User: The target is the outer-membrane lipoprotein LolB from Jeongeupia: MRRIAVLLAAGALLAGCATPPPAPGELVALGRVSIKRPQGNDYANFVWTWHGAESRLDLNNPLGQTLAQLTLGPNGARYRAADGRALSAADADQLLQDGLGWTVPVNGLAYWLKGEADPASPASIRNTDGVRTIEQAGWRIELSDWRARGAGQPLPRRLHLTRPDLDLRIAISEWQP

The starting design is a 63-residue minibinder: MSFLRRLYELALGEFTEKEKRDIEEEIARVERNGYKNGGDAFAALLLMMIAAARRRQEKQQQQ

Predicted complex (target, then binder):
């Protein structure tokens, strides 16, 4: 197993200390996520960046240190942990051959984070008193605390996603731009 | 659902037995539901990333 030890500590440090201004066409969400299940509860801070067909999710501890980074794009996925563990080039080749794993894992959530239903499946949507509720694919998604971000549709800062035995709460402290 | 299974296999030696059971349950849920449920895929991914992070913190504390 080869460790690509360049976790790009510079990149991780930047994500952990301060968020650089977004590039043109880039969307960034800074926040925290909690996951509650009968088996236990967990929590992480995050920076999620989208640009074109690519996205990057950085999970941080409360002190701002990057714990893990996932990069997704049309040419593959890359995973890096703070201890230097990373997805190898051979694994990347196999994932490209399989094809299926690249198209789905976060695309549906990207719609929900922006307050939209995922077009891949039927949804019901209700809007009441500043709360949008989407029911889709066995999930209930409640979106609230809407903020304008210049031109474009408002974006939610509170998301509560539930399904049986799983409760996700997302608090976005900042959308950029 | 090959990406989630591949990521899990690459990190298998990092997880406790409890973490393995939790993660396997979530991956199985994605596999049973097909590839249409982005929420299930996100939950499985988030679980794996948080579990790996917790193990690193526990190793640092268990000198």
């Amino acid at each position: 197993m080869r460790r690509i030890a360049v976790l790009l500590a510079a990149g991780a440090l930047l994500a952990g200390c301060a968020t650089p201004p977004p590039a043109p066409g880039e969307l960034v969400a800074l926040g925290r996520v909690s996951i509650k299940r009968p088996q236990g509860n967990d929590y992480a801070n995050f920076v999620w960046t989208w640009h074109g067909a690519e996205s990057r999710l950085d999970l941080n501890n409360p002190l701002g240190q990057t714990l893990a980074q996932l990069t997704l794009g049309p040419n593959g996925a890359r995973y890096r942990a703070a201890d230097g563990r990373a997805l190898s080039a051979a694994d990347a080749d196999q994932l490209l051959q399989d094809g299926l794993g690249w198209t789905v894992p976060v695309n549906g959530l990207a719609y929900w984070l922006k307050g939209e239903a995922d077009p891949a499946s039927p949804a019901s949507i209700r809007n009441t008193d500043g709360v949008r509720t989407i029911e889709q694919a066995g999930w209930r998604i409640e979106l609230s605390d809407w903020r304008a971000r210049g031109a474009g549709q408002p974006l939610p800062r509170r998301l509560h996603l539930t399904r049986p035995d799983l409760d996700l709460r997302i608090a976005i402290s900042e959308w950029q731009p | 659902m090959s990406f989630l299974r591949r990521l899990y296999e690459l990190a298998l030696g990092e997880f406790t037995e409890k973490e393995k059971r939790d993660i396997e349950e979530e991956i199985a849920r994605v596999e049973r539901n097909g590839y249409k449920n982005g929420g299930d895929a996100f939950a499985a991914l988030l679980l794996m990333m948080i579990a790996a992070a917790r193990r690193r913190q526990e190793k640092q504390q268990q000198q």

Where does it sit?

Expert: Its three helices lie against a site made largely of LolB strands. The third meets nonpolar target residues such as Trp48, Leu70 and Leu109, the first lies by target Tyr79, and the second faces target Arg37 and Arg163. All structures and binding changes here are computed predictions, not measurements. Each variant is compared with the parent sequence, meaning the best design so far.

User: Should I worry about replacing binder Glu25 with Trp, Glu26 with Asp and Ala53 with Ser?

Expert: Yes, binding is predicted to worsen greatly. In the parent, Glu25 hydrogen-bonds to target Gln39, Glu26 forms a salt bridge with target Arg163, and Ala53 rests against target Leu67. The variant cannot be placed reliably, and no single replacement can be blamed.

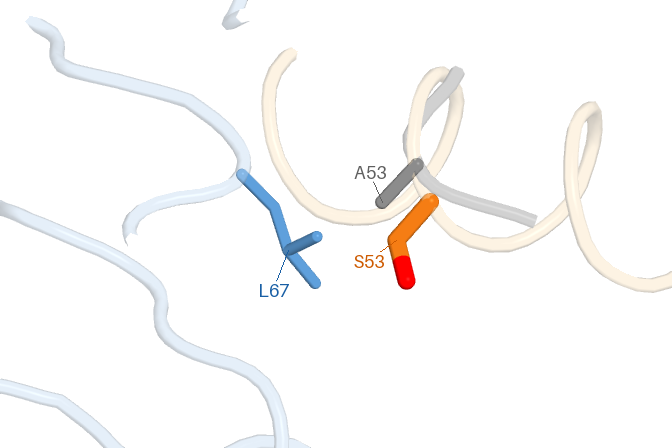
Ala53 to Ser is overlaid on the parent's pose by target Leu67, with the old side chain gray, the new one orange and the target blue. These views use one predicted model apiece and draw its polar contacts as dashes; a bond that most other predictions lack is treated as absent in the text.

User: Is complex formation favoured or disfavoured by Arg6 to Ala?

Expert: Neither, by prediction, so the parent stays. Arg6 leans on target Leu95, while alanine meets target Leu87. The long, positive side chain seems dispensable in this design.

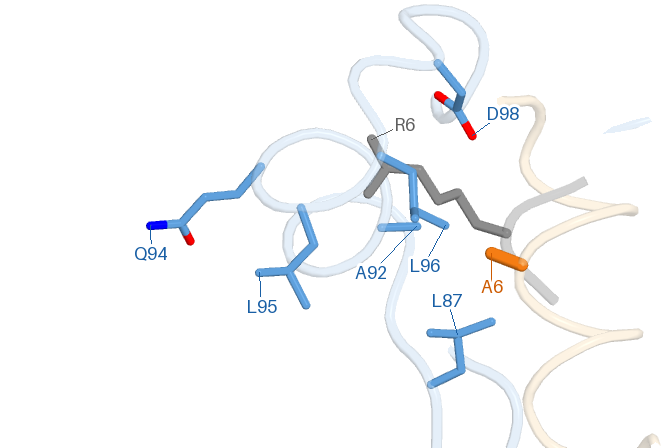
Arg6 to Ala is shown with target Leu87, Leu95 and Asp98.

User: Does binding get worse or better with Lys36 to Asn?

Expert: Much worse, the model predicts. This loop lysine only grazes target Asp118, and the variant has no dependable pose, so the contacts don't explain the loss.

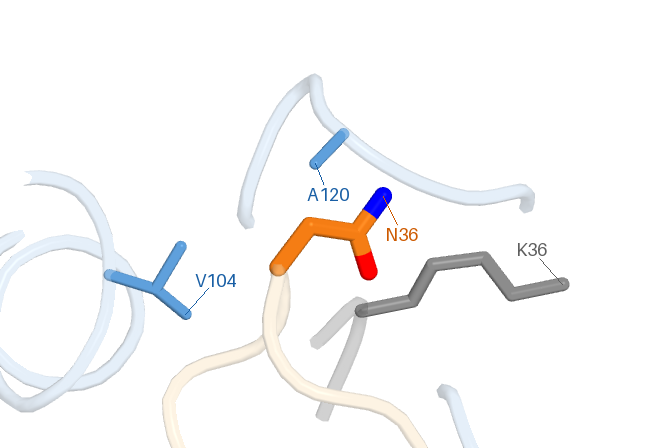
Lys36 to Asn is overlaid on the parent's pose near target Val104 and Ala120.

User: Should Gly39 to Leu concern me?

Expert: Yes, predicted binding falls sharply. Gly39 lightly touches target Trp112 and Trp139 near the start of the binder's third helix. Leucine may be too bulky there, though no reliable structure emerges to confirm that.

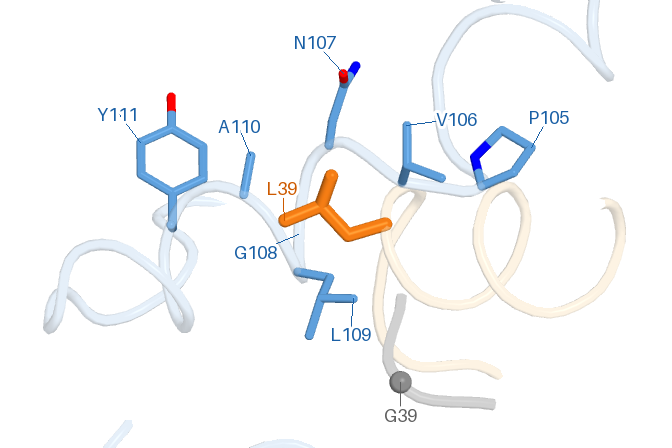
Gly39 to Leu is overlaid on the parent's pose beside target Pro105 through Tyr111.

User: Do Glu9 to Ser, Glu14 to Ser and Phe42 to Leu together favour or disfavour the complex?

Expert: They strongly disfavour it in the model, leaving its arrangement uncertain. Glu9 has no steady partner, but Glu14 forms a salt bridge with target Arg85, and Phe42 nestles against target Trp48, Leu109 and Leu168. Losing the charge pair or the aromatic bulk could matter, but the effects can't be separated.

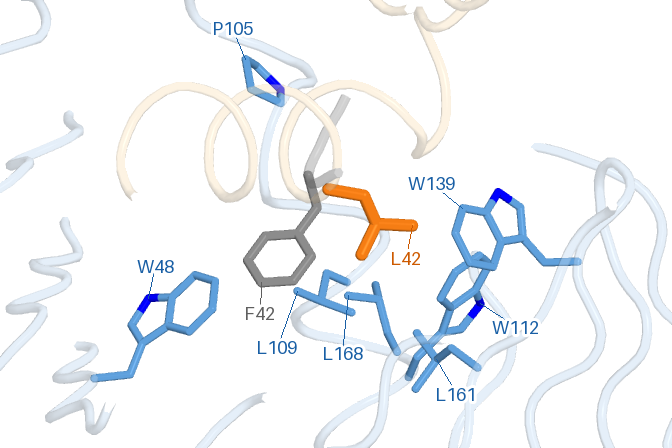
Phe42 to Leu is overlaid on the parent's pose among target Trp48, Leu109 and Leu168.

User: Is binding worse or better with Gly38 to Pro?

Expert: Far better, by prediction, and this becomes the parent sequence. Glycine only brushes target Val104 and Pro105, whereas proline presses against target Gly108, Leu109 and Trp112. Binder Phe3 also gains target Asp98 and Gly99, and binder Leu4 gains target Trp102. Proline's ring adds nonpolar surface, and its restricted backbone may steady the first turn of the third helix.

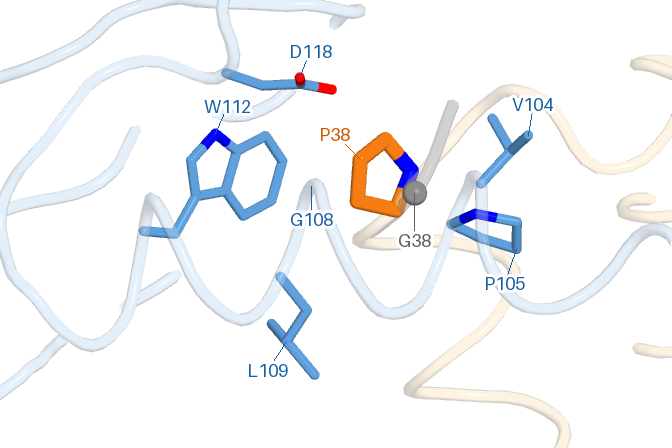
Gly38 to Pro is shown with target Gly108, Leu109 and Trp112.

User: Should I be worried about Arg6 to Glu?

Expert: Yes, binding is expected to weaken greatly. In this parent, Arg6 lies along target Gln94 and Leu95 and forms a salt bridge with target Asp98. Glutamate scarcely reaches Gln94. Since alanine is tolerated in the starting design, repulsion from Asp98 seems a likelier cause than the loss of arginine alone.

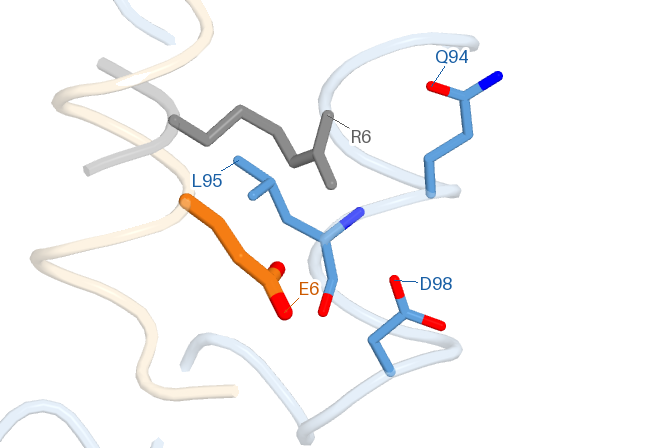
Arg6 to Glu is shown with target Gln94, Leu95 and Asp98.

User: Is the complex favoured or disfavoured by Leu45 to Asp?

Expert: Heavily disfavoured in the prediction, with no trustworthy pose. Leu45 sits against target Leu70, and burying a charge on that oily surface is probably costly.

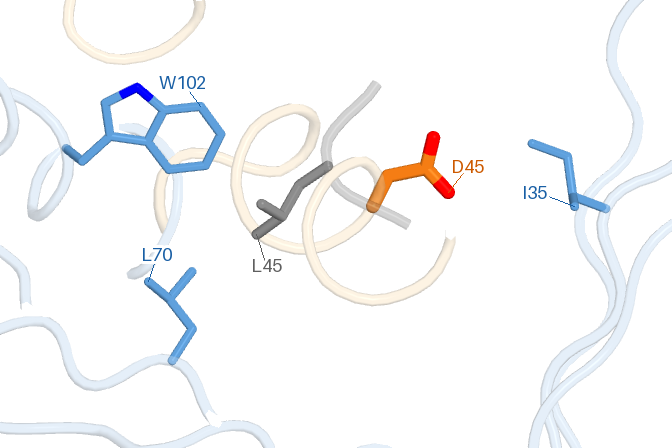
Leu45 to Asp is overlaid on the parent's pose near target Ile35, Leu70 and Trp102.

User: Does Glu26 to Asn make binding worse or better?

Expert: Most likely neither, according to the model, so Glu26 stays. Its salt bridge with target Arg163 becomes a hydrogen bond, suggesting that a neutral polar partner suffices.

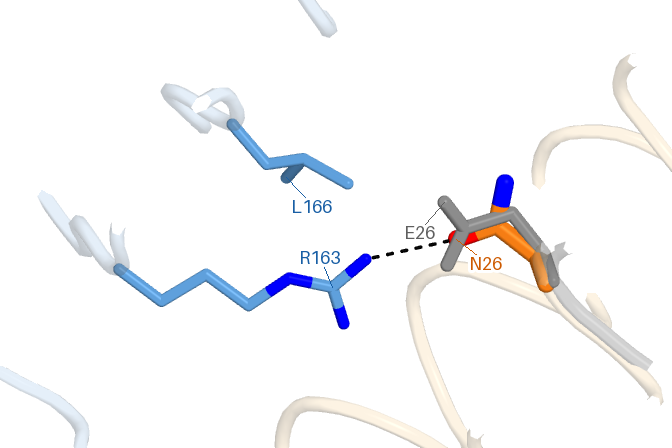
Glu26 to Asn is shown with target Arg163 and Leu166.

User: Is Leu4 to Phe cause for worry?

Expert: No, predicted binding hardly moves, and Leu4 stays. Both side chains rest on target Trp102, so the ring apparently adds little.

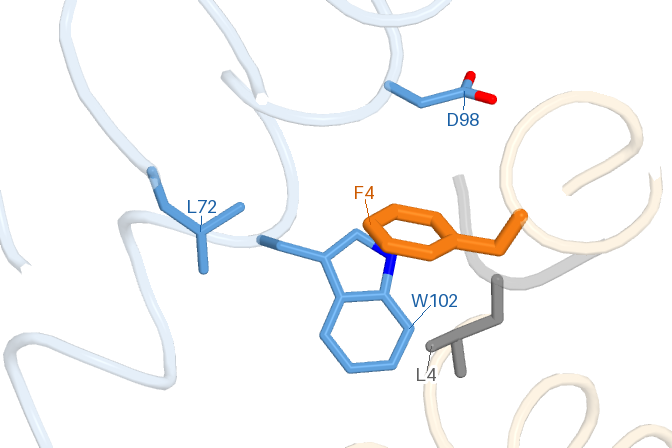
Leu4 to Phe is shown with target Leu72, Asp98 and Trp102.

User: Does Leu12 to Pro favour or disfavour complex formation?

Expert: It is predicted to disfavour it severely. Leu12 contacts target Tyr79, while the variant finds no convincing placement. Proline lacks a backbone amide hydrogen, which matters little at a helix's start but probably disrupts the first helix this far along.

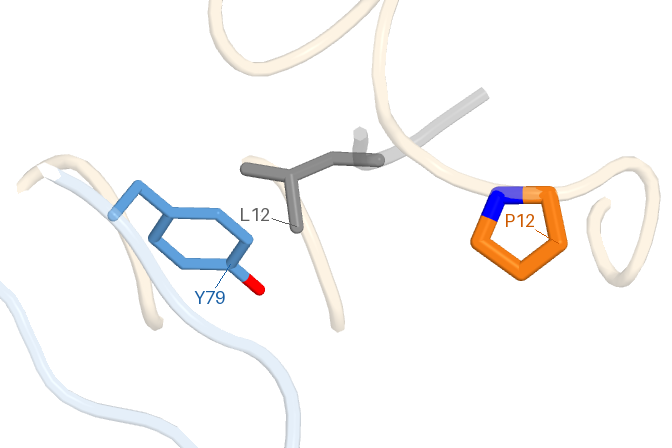
Leu12 to Pro is overlaid on the parent's pose beside target Tyr79.

User: Can you tell me whether binding gets worse or better with Ala11 to Asp?

Expert: Far worse, as modelled. Ala11 also touches target Tyr79. The variant's pose is unresolved, but a carboxylate is probably a poor match for that aromatic ring.

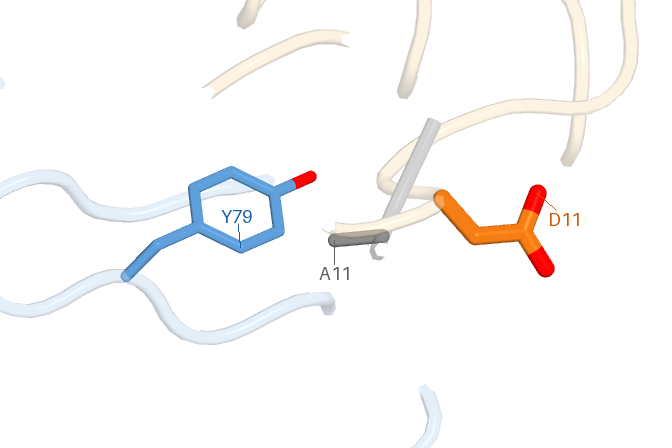
Ala11 to Asp is overlaid on the parent's pose beside target Tyr79.

User: Should I worry about Ala11 to Leu?

Expert: No, it is predicted to enhance binding, and it joins Pro38 in the parent sequence. Leucine keeps the contact with target Tyr79 and plausibly covers the ring better. Binder Phe3 shifts from target Leu95, Asp98 and Gly99 to target Arg78 and Leu87, so wider repacking may contribute.

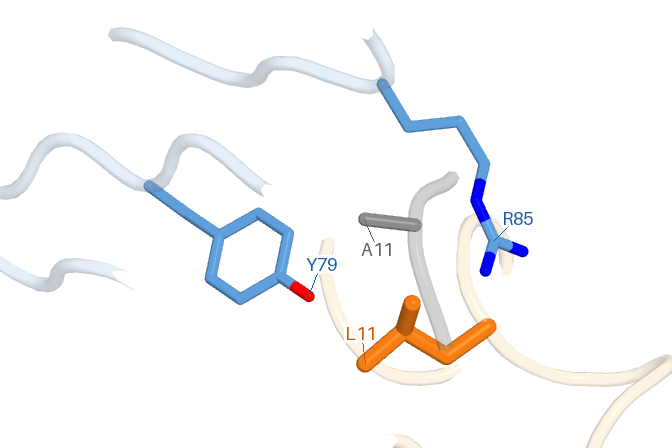
Ala11 to Leu is shown by target Tyr79 and Arg85, with the old binder overlaid on the new pose.

User: Is complex formation favoured or disfavoured by Asp40 to Gln?

Expert: Strongly disfavoured, by prediction. Asp40 hydrogen-bonds to target Trp139 and forms a salt bridge with target Arg163. The longer, neutral glutamine only skims both, suggesting that this spot needs aspartate's charge, its short reach, or both.

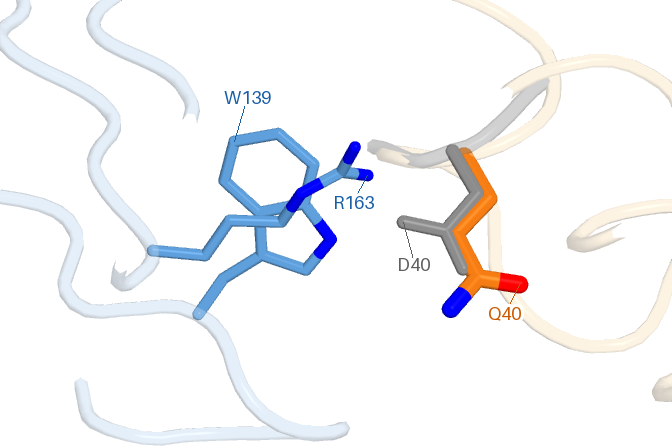
Asp40 to Gln is shown with target Trp139 and Arg163.

User: Is binding worse or better with Leu10 to Met, Pro38 to Gly and Arg54 to Phe?

Expert: Much worse in the model, with no settled pose. In the parent, Leu10 meets target Tyr79 and Arg85, Pro38 fits against target Pro105, Gly108, Leu109 and Trp112, and Arg54 pairs with target Asp42. Undoing the helpful proline probably contributes, but each replacement's share is unknown.

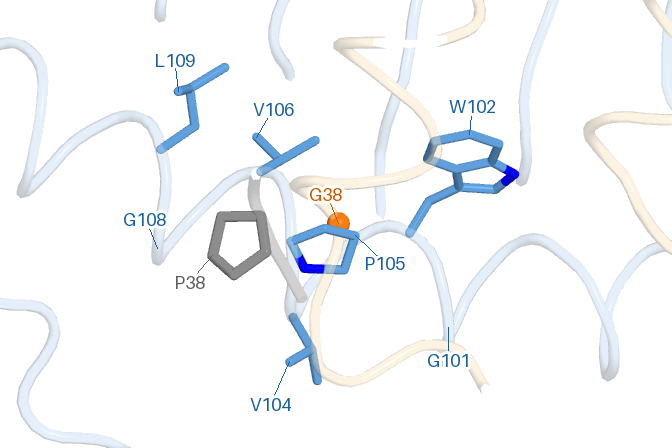
Pro38 to Gly is overlaid on the parent's pose near target Pro105, Gly108 and Leu109.

User: Should Phe42 to Trp worry me?

Expert: No, computed binding is about the same, so Phe42 stays. Tryptophan keeps target Trp48 and Leu109 and adds target Leu70 and Leu72. However, binder Pro38 loses target Leu109 and binder Leu46 loses target Val33, which may offset the gain.

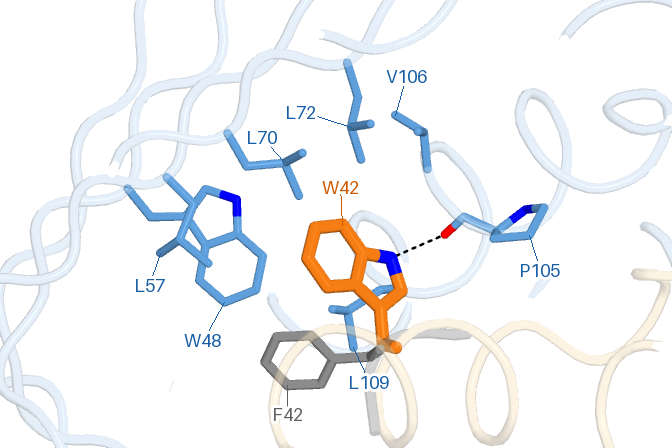
Phe42 to Trp is shown with target Trp48, Leu70, Leu72 and Leu109.

User: Is the complex favoured or disfavoured by Leu10 to Phe, Ala51 to Leu and Arg56 to Ala?

Expert: Favoured, by prediction, and all three are kept. Phe10 retains leucine's contacts with target Tyr79 and Arg85, including a backbone hydrogen bond to Arg85, and extends to target Ala86 and Leu87. Position 51 only brushes target Asp42, now also Arg37, and position 56 remains marginal near target Leu67. The broader ring is a plausible cause, but no variant isolates it.

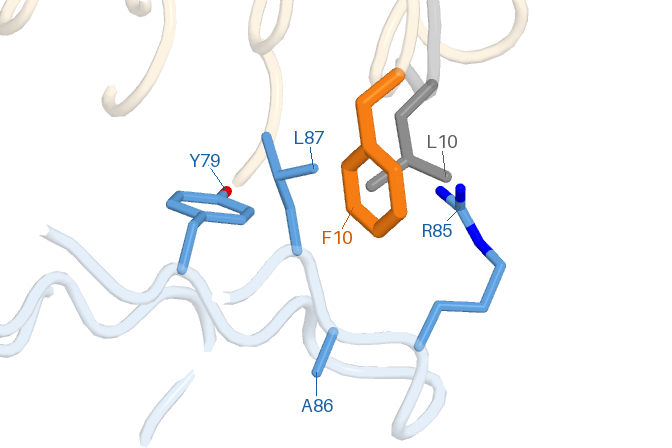
Leu10 to Phe is shown with target Tyr79, Arg85, Ala86 and Leu87.

User: Which design ranks best overall?

Expert: The one carrying Phe10, Leu11, Pro38, Leu51 and Ala56, which has a confidently modelled interface and is predicted to bind far better than the start: MSFLRRLYEFLLGEFTEKEKRDIEEEIARVERNGYKNPGDAFAALLLMMILAARRAQEKQQQQ

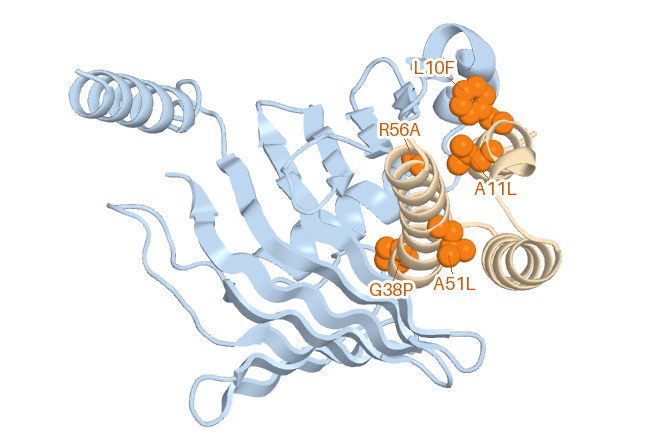
The whole final complex shows LolB in pale blue and the binder in pale orange, with side chains that differ from the start as orange spheres.

User: What does this target want from a binder?

Expert: The predictions favour a nonpolar face on the third helix: proline at position 38 against target Trp112, an aromatic at 42 against target Trp48, and leucine at 45 against target Leu70. On the first helix, they favour leucine at 11 over target Tyr79, and possibly phenylalanine at 10. Among polar contacts, they favour aspartate at 40 for target Trp139 and Arg163, while 26 accepts glutamate or asparagine.

They argue against negative charge at binder positions 6, 11 and 45, proline at 12, asparagine in place of Lys36, and a bulky residue in place of Gly39. Enlarging the side chain at 4 or 42 brings no predicted gain.